User: An aspartate at the end of a strand, with hydrophobic residues on either side, marks this site on a putative bacterial pre-16S rRNA nuclease.

The target is: MKVLSIDFGTKRVGLAISDPDQIFAFPYKVMERTTRDAMFSELLEIIENEKVGDIVIGLPLSLDGEDTLTTRQVRNFAASLERRVDLPIHLVDERLSSIAAEDELKEAGLWDRKRKKNLDSQAAKIILETWLARA

The starting nanobody is: EVQLVESGGGVVQPGGSLRLSCAASGFTLSSYQLYWYRQAAGIERELIASIAGNGRGLYVKSVKGRFTISRDNSENTMYLQMNSLRAEDTGLYYCATLPWLTVRPSATFHWGQGTLVTVSS

This is the structural model for those sequences.
Amino acid sequence: MKVLSIDFGTKRVGLAISDPDQIFAFPYKVMERTTRDAMFSELLEIIENEKVGDIVIGLPLSLDGEDTLTTRQVRNFAASLERRVDLPIHLVDERLSSIAAEDELKEAGLWDRKRKKNLDSQAAKIILETWLARA
Amino acid sequence: EVQLVESGGGVVQPGGSLRLSCAASGFTLSSYQLYWYRQAAGIERELIASIAGNGRGLYVKSVKGRFTISRDNSENTMYLQMNSLRAEDTGLYYCATLPWLTVRPSATFHWGQGTLVTVSS
């Protein structure tokens, strides 16, 4: 089954997805934040349609591993998603994911400062790659 | 007893190189997320590099292309190769490890004591 990764933000939600064998990660989508219910409805549709078996969420850690306001927002999102799906949810340090995503887009010739949307799904890809490489 | 011990710091000229080591005992590095931090005088520690299990390094912009994080699981040691050093790289360098996170709370960083790097012109 595939793994879905989520770069949760207050304005946008970046998504990436694995292949069924969980070897490669691909940028998938950037969701604009609308209502809470609409966001979760779209996520649930993606999870069902793509045959997702695991979820990974980027966590913006503080230096000492303590929760900040942003960390708490992401943990609350993760808990809400957990109540809606019967799937394992994993958290991954995202502190360097945006920088790495920008660099990958530049190397591929796809970087455009005016189109930062691509950055969020690319960051979700980096988060997913970090998870897939844990073993 | 869990320990991280950094070594390899010293005084170097601008443009020079240093290799920092972080040896772990009491646990296996392969089970942890691995980091290098640095702290210049008068500021908070900053995360500068991390490494994935496949050996891929992630870096902040100020060190990318100059610094390389790596690990050797057989020696239970991680490294930071620092090239093209600049005066602003002067500081105390720490290695750190964090268990893989779950939705459930409470992971504690393991920290080294730090090794001093001085880049003087």
């Amino acid at each position: 089954m595939k793994v879905l990764s989520i770069d949760f933000g207050t304005k946008r939600v970046g998504l990436a997805i694995s292949d069924p064998d969980q070897i490669f990660a691909f940028p998938y989508k950037v969701m604009e934040r609308t209502t809470r219910d609409a966001m979760f409805s779209e996520l649930l549709e993606i999870i069902e349609n793509e045959k997702v078996g695991d979820i990974v969420i980027g966590l913006p850690l503080s230096l000492d591993g303590e929760d900040t306001l942003t960390t708490r927002q992401v943990r609350n999102f993760a808990a809400s998603l957990e109540r809606r799906v019967d799937l394992p949810i994993h958290l991954v340090d995202e502190r360097l994911s945006s920088i790495a995503a920008e660099d990958e887009l530049k190397e591929a010739g796809l970087w455009d400062r005016k189109r930062k949307k691509n950055l969020d799904s690319q960051a979700a890809k980096i988060i997913l790659e970090t998870w897939l490489a844990r073993a | 007893e869990v320990q991280l011990v950094e070594s390899g710091g010293g005084v170097v000229q601008p443009g020079g190189s240093l290799r920092l080591s972080c040896a772990a005992s009491g646990f296996t590095l392969s089970s942890y997320q691995l980091y290098w931090y640095r702290q210049a005088a008068g500021i908070e520690r900053e995360l500068i590099a991390s490494i994935a299990g496949n050996g891929r390094g992630l870096y902040v912009k100020s060190v990318k292309g100059r610094f390389t994080i790596s690990r050797d699981n057989s020696e239970n040691t991680m490294y930071l190769q620092m090239n093209s050093l600049r005066a602003e790289d002067t500081g105390l360098y720490y290695c750190a490890t964090l268990p893989w996170l779950t939705v459930r709370p409470s992971a504690t960083f393991h920290w080294g004591q730090g090794t001093l790097v001085t880049v003087s012109s």

How do they meet?

Advisor: The structures and binding effects here are inferred by computation, not observed. With each chain numbered sequentially, the aspartate is target Asp93, hydrogen-bonded to binder Tyr35 in CDR1. CDR2 lies against target Leu96, Ile126 and Ala133, while CDR3 covers target Leu61, Ile89 and Leu91.

User: What do L58I, L98V and V103L do to the nanobody?

Advisor: The modelled interaction gets weaker. Binder Leu58 originally rests on target Leu96, Ala100 and Ile126, binder Leu98 grazes target Leu61, and binder Val103 meets target Ile89. The replacements stay hydrophobic, so shape may matter, but the mutant has no reliable pose to inspect.

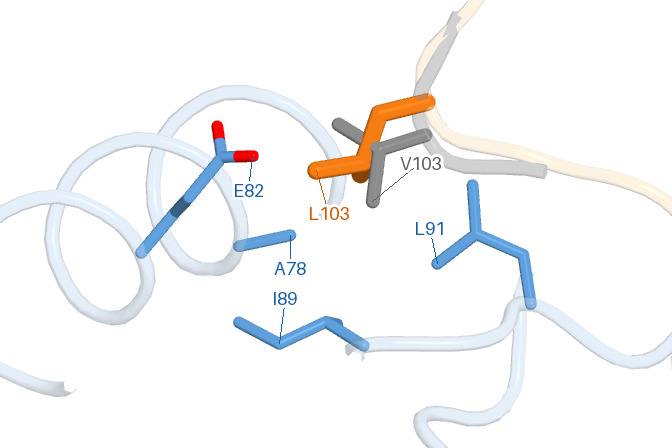
V103L is shown near target Ile89 and Leu91, with the old side chain gray, the new one orange and target residues blue. These views use one predicted model apiece and draw its polar contacts as dashes; the text goes by what most predictions agree on, which may be fewer bonds.

User: And R56W with R104W?

Advisor: The pair is predicted to be deleterious. In CDR2, Arg56 forms salt bridges with target Glu104 and Glu129; in CDR3, Arg104 skims target Arg75. The new contacts are uncertain, but neutral tryptophan cannot keep a salt bridge.

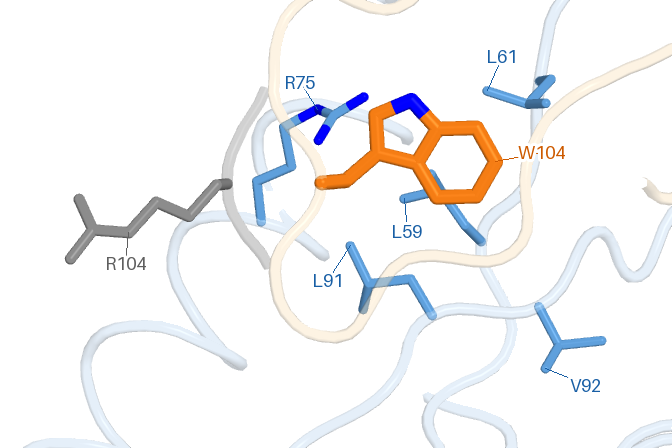
R104W is shown with target Leu61, Arg75 and Leu91.

User: How about Q33N and V103S?

Advisor: This mutant is less likely to bind, by the model, and its placement is unresolved. Asparagine shortens CDR1's Gln33, which only just reaches target Asp93. Polar serine probably suits target Ile89 less than valine does.

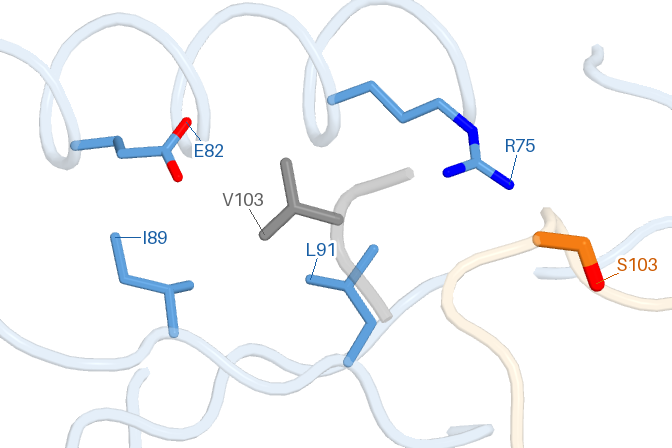
V103S is laid onto the earlier design's pose, near target Ile89 and Leu91.

User: What about Q33Y with A52L?

Advisor: That is a predicted loss. Binder Gln33 and Ala52 lightly touch target Asp93 and Ala133, respectively. Either larger replacement could crowd the interface, though no dependable pose shows it.

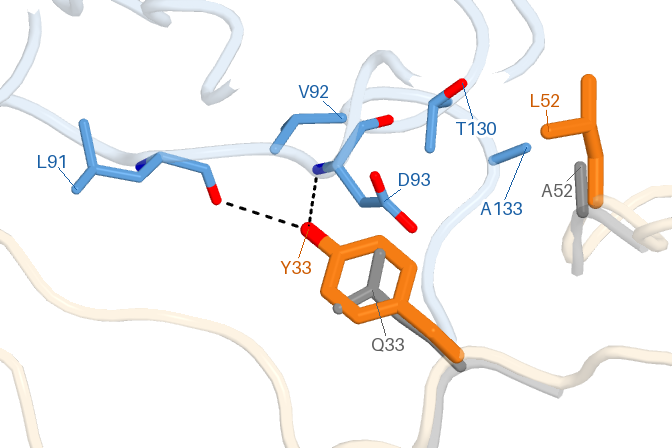
Q33Y and A52L appear with target Asp93, Thr130 and Ala133.

User: And L58V, W100S and V103F?

Advisor: The modelled interface deteriorates. Serine removes the broad ring that CDR3's Trp100 lays against target Thr130 and Arg134, while the other mutations resize two hydrophobic contacts. The resulting geometry is unclear, and the effects cannot be separated.

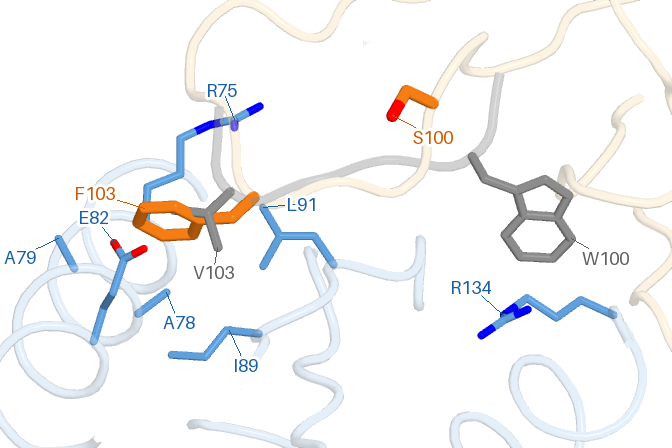
V103F and W100S appear with target Ile89, Leu91 and Arg134.

User: What happens with L58I and T102P?

Advisor: They are predicted to be deleterious, with no settled pose. Isoleucine moves the side chain's branch point at the target Leu96 patch. Proline replaces Thr102, a CDR3 residue brushing target Arg75 and Leu91, and may constrain that loop.

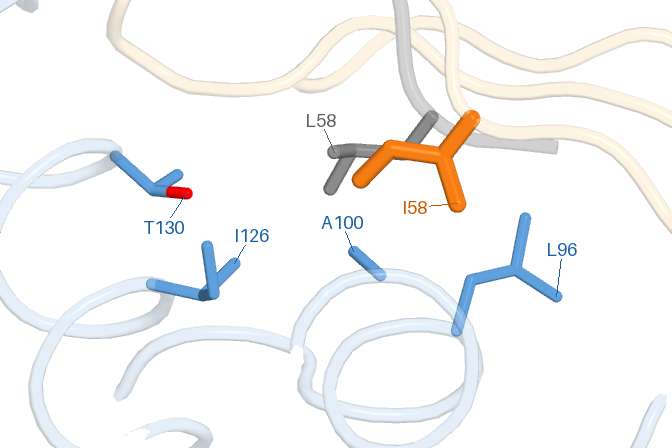
L58I is shown among target Leu96, Ala100 and Ile126.

User: And L58I with L101V?

Advisor: The modelled interaction gets weaker, so the start remains the current lead. CDR3's Leu101 lies against target Leu61 and Leu91, and valine may fall short, though its placement is unknown. L58I recurs in these losses but never appears alone.

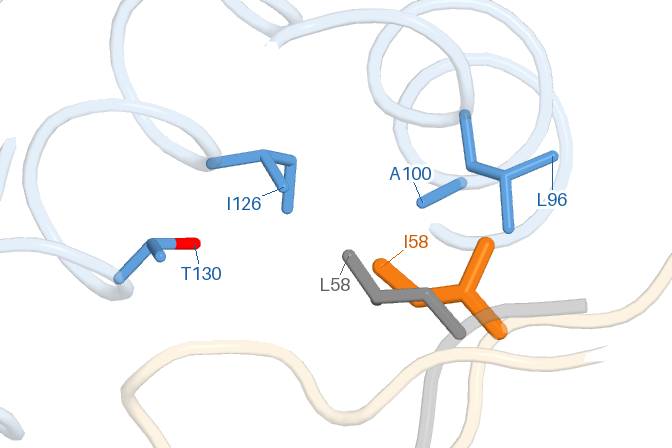
L58I appears beside target Leu96, Ile126 and Thr130.

User: What do Q33L and S106Q do?

Advisor: They give a large predicted gain and become part of the current lead. Binder Leu33 only grazes target Asp93, as glutamine does, plus target Thr130. CDR3 position 106 has no steady contact either way, so direct contacts explain little. Elsewhere, binder Asn54 gains a backbone hydrogen bond with target Ala133, and binder Lys61 meets target Ile99, suggesting a better overall fit.

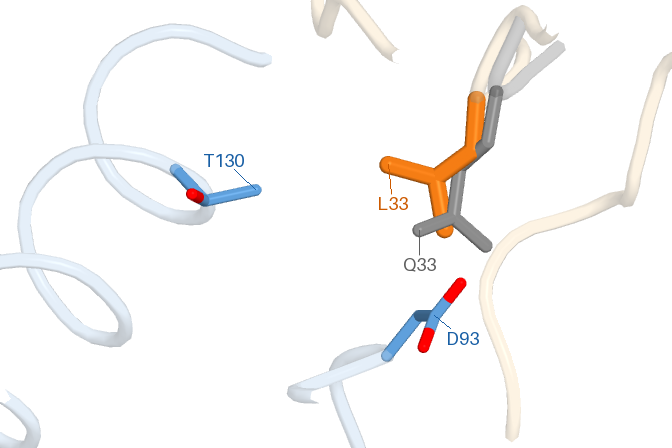
Q33L is shown with target Asp93 and Thr130.

User: How do S30E, Y35R and Y59F fare?

Advisor: The modelled interface deteriorates sharply. Binder Arg35 replaces tyrosine's hydrogen bond and packing at target Asp93 with a salt bridge, and bonds to the backbone of target Ser62 and Leu63. The other mutations shed light contacts with target Arg134 and Ile99. Despite some new packing, the Asn54 and Lys61 contacts just gained disappear, as does binder Tyr37's hydrogen bond to target Arg95, which may outweigh the charge pair.

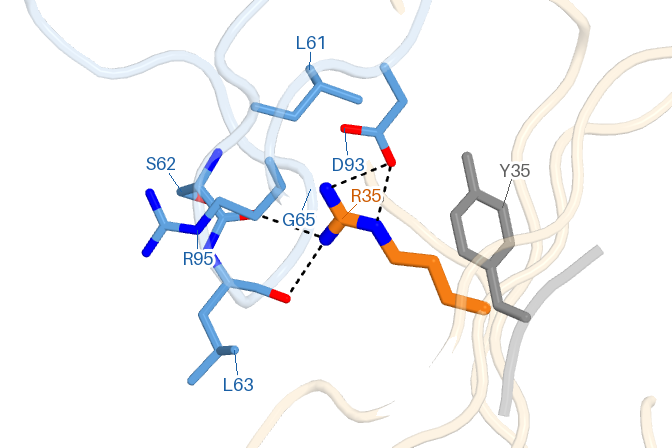
Y35R appears with target Ser62, Leu63, Asp93 and Arg95.

User: And Y35D with R56W?

Advisor: That mutant is far less likely to bind, by the model. It cannot be placed reliably, but aspartate would plausibly repel target Asp93, and tryptophan forfeits the salt bridge to target Glu104.

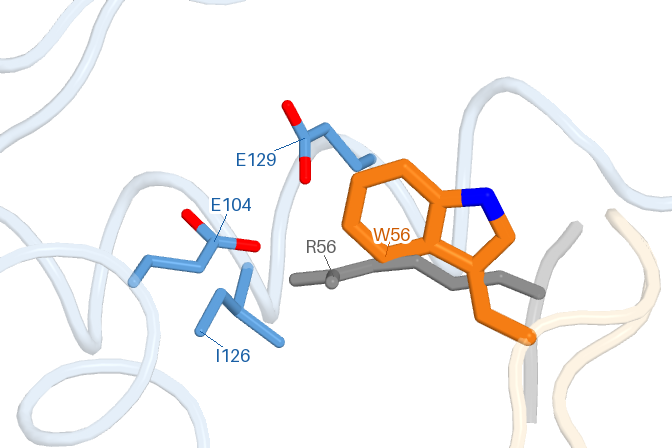
R56W is shown near target Glu104, Ile126 and Glu129.

User: What about L33Y and P105D?

Advisor: The modelled interaction gets stronger, making this the current lead. Where leucine makes only glancing contact, binder Tyr33 presses against target Val92, Asp93 and Thr130 and hydrogen-bonds to the Asp93 backbone. In CDR3, Asp105 exchanges proline's packing against target Arg75 for a backbone hydrogen bond. Either mutation could be responsible.

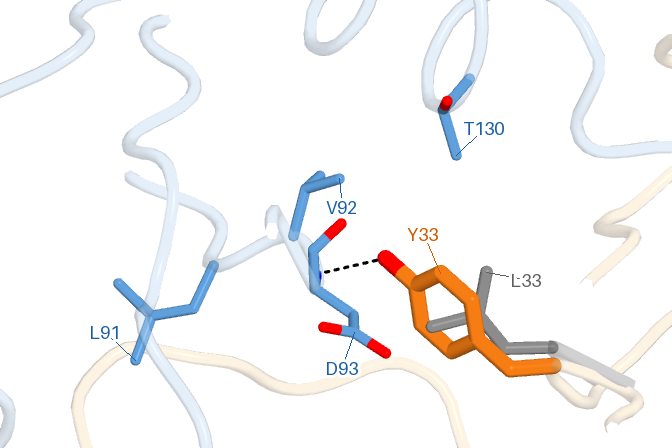
L33Y appears with target Val92, Asp93 and Thr130.

User: And S30A, L58F and R104H?

Advisor: They bring a large predicted loss and no trustworthy pose. Binder Ser30 has no stable contact to lose. Phenylalanine may be too bulky for leucine's place against target Leu96 and Ile126, and histidine probably loses the salt bridge binder Arg104 now makes with target Glu82.

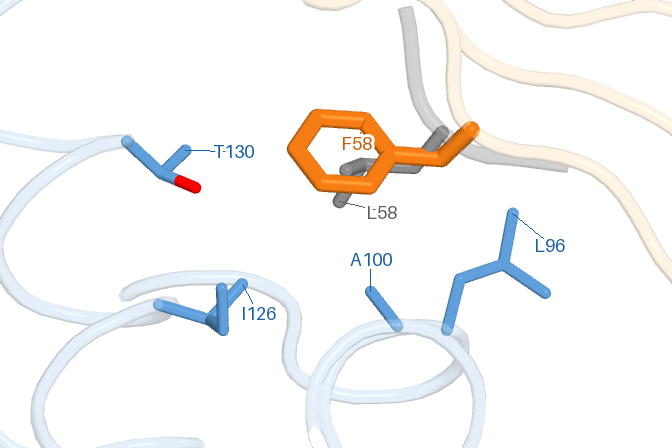
L58F is shown among target Leu96, Ala100 and Ile126.

User: What follows from Y33W, L58P and F109K?

Advisor: The modelled interaction gets much weaker, leaving the new contacts undefined. Tryptophan lacks binder Tyr33's hydroxyl, proline may distort CDR2, and lysine removes the CDR3 ring lying against target Asp64, Gly65 and Arg95.

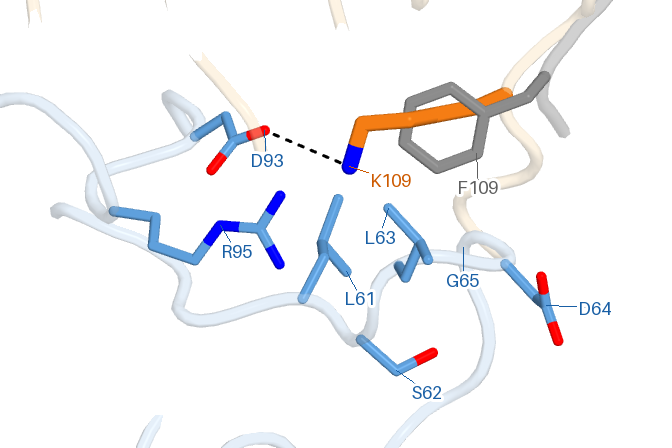
F109K appears with target Asp64, Gly65 and Arg95.

User: How about S50V and A52I in CDR2?

Advisor: They are predicted to be strongly deleterious. Binder Val50 sits more firmly against target Leu96 than serine does, but Ile52 loses alanine's light touch on target Thr130 and Ala133. Binder Leu58 also leaves target Ile126, and binder Lys61 leaves target Ile99, suggesting that added bulk displaces this face.

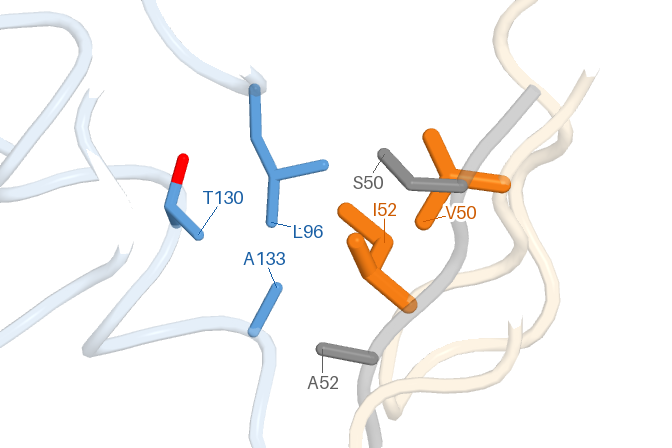
A52I and S50V are shown with target Leu96, Thr130 and Ala133.

User: And Y33L, S50T and N54G?

Advisor: The modelled interface improves, and this mutant becomes the current lead. Binder Leu33 gives up tyrosine's packing and hydrogen bond, but Thr50 firms up the contact with target Leu96. Binder Gly54 keeps the backbone bond to target Ala133, against which binder Ala52 now settles, and framework Arg45 reaches target Leu63. A closer CDR2 fit may contribute, though no mutation is isolated.

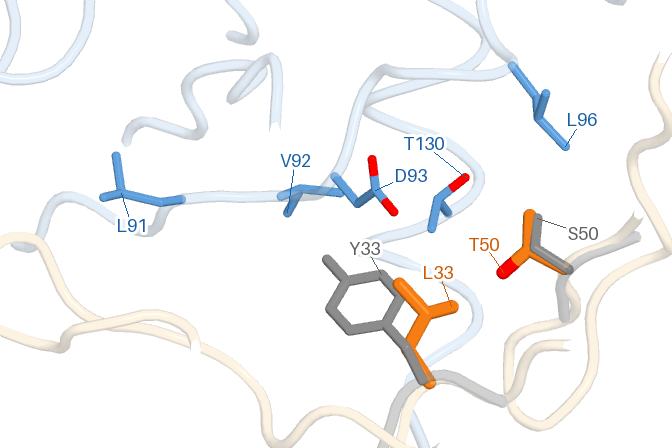
Y33L and S50T appear with target Asp93, Leu96 and Thr130.

User: What do T50R, G53R and T102I do?

Advisor: Binding becomes far less likely, by the model, with no clear pose. One arginine puts charge where binder Thr50 meets target Leu96. The other may crowd the spot where binder Gly53 bonds to target Ala133's backbone. Binder Thr102 only skims target Ile89 and Leu91, so isoleucine's role is unclear.

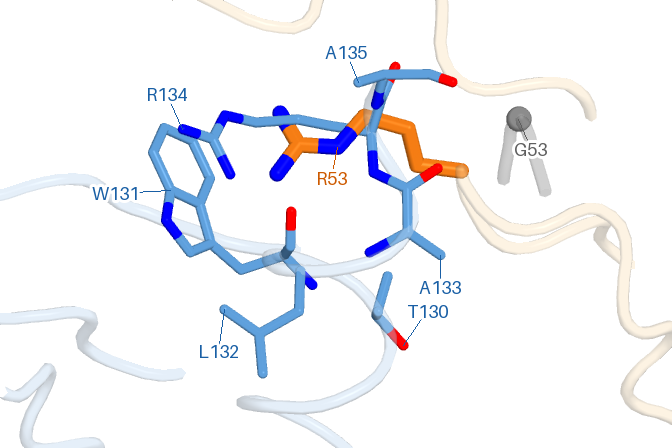
G53R is laid onto the earlier design's pose, near target Ala133 and Arg134.

User: And Y35K with G54F?

Advisor: The predicted loss is large. Binder Lys35 still lies against target Asp93, trading tyrosine's hydrogen bond for a salt bridge. Binder Phe54 keeps the backbone bond and adds contact with target Ala135. Other contacts form too, but binder Ala52 and Ala107 lose their packing with target Ala133 and Gly65. The contacts do not readily explain so large a drop.

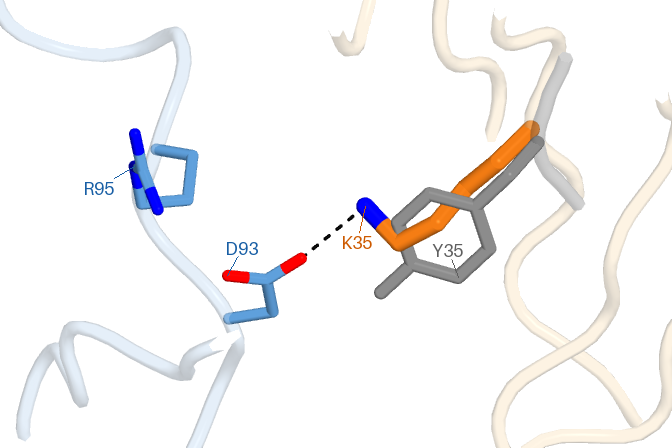
Y35K is shown with target Asp93 and Arg95.

User: Which design comes out best overall?

Advisor: The current lead, carrying Q33L, S50T, N54G, P105D and S106Q, has a much stronger modelled interaction than the start and a confidently predicted interface.

Its sequence is: EVQLVESGGGVVQPGGSLRLSCAASGFTLSSYLLYWYRQAAGIERELIATIAGGGRGLYVKSVKGRFTISRDNSENTMYLQMNSLRAEDTGLYYCATLPWLTVRDQATFHWGQGTLVTVSS

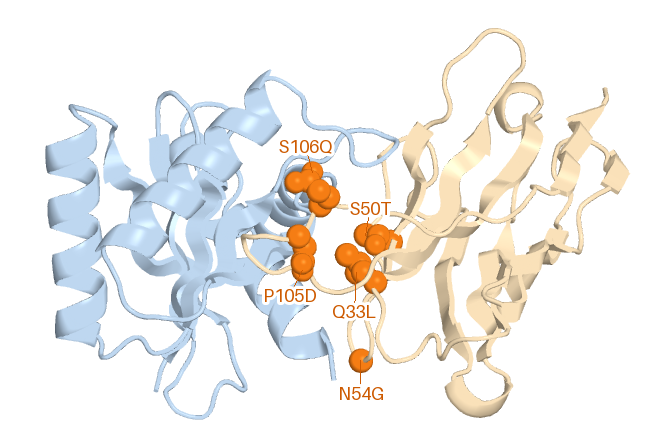
The whole complex shows the target in pale blue and the binder in pale orange, with side chains that differ from the start as orange spheres.

User: What does this target want from a binder?

Advisor: The predictions favor binder Tyr35 at target Asp93, with Thr50 and Leu58 covering target Leu96. They favor small CDR2 residues at 52 to 54, where backbone bonds hold target Ala133. In CDR3, hydrophobic Trp100, Leu101, Val103 and Phe109 supply packing, while binder Arg56 and Arg104 pair with target Glu104 and Glu82. Binder position 33 accommodates leucine or tyrosine.

They disfavor mutants with charge at binder position 35, bulk at 52 to 54, or replacements for Leu58, those arginines or the hydrophobic CDR3 residues. Because the mutations come in groups, each preference remains an inference.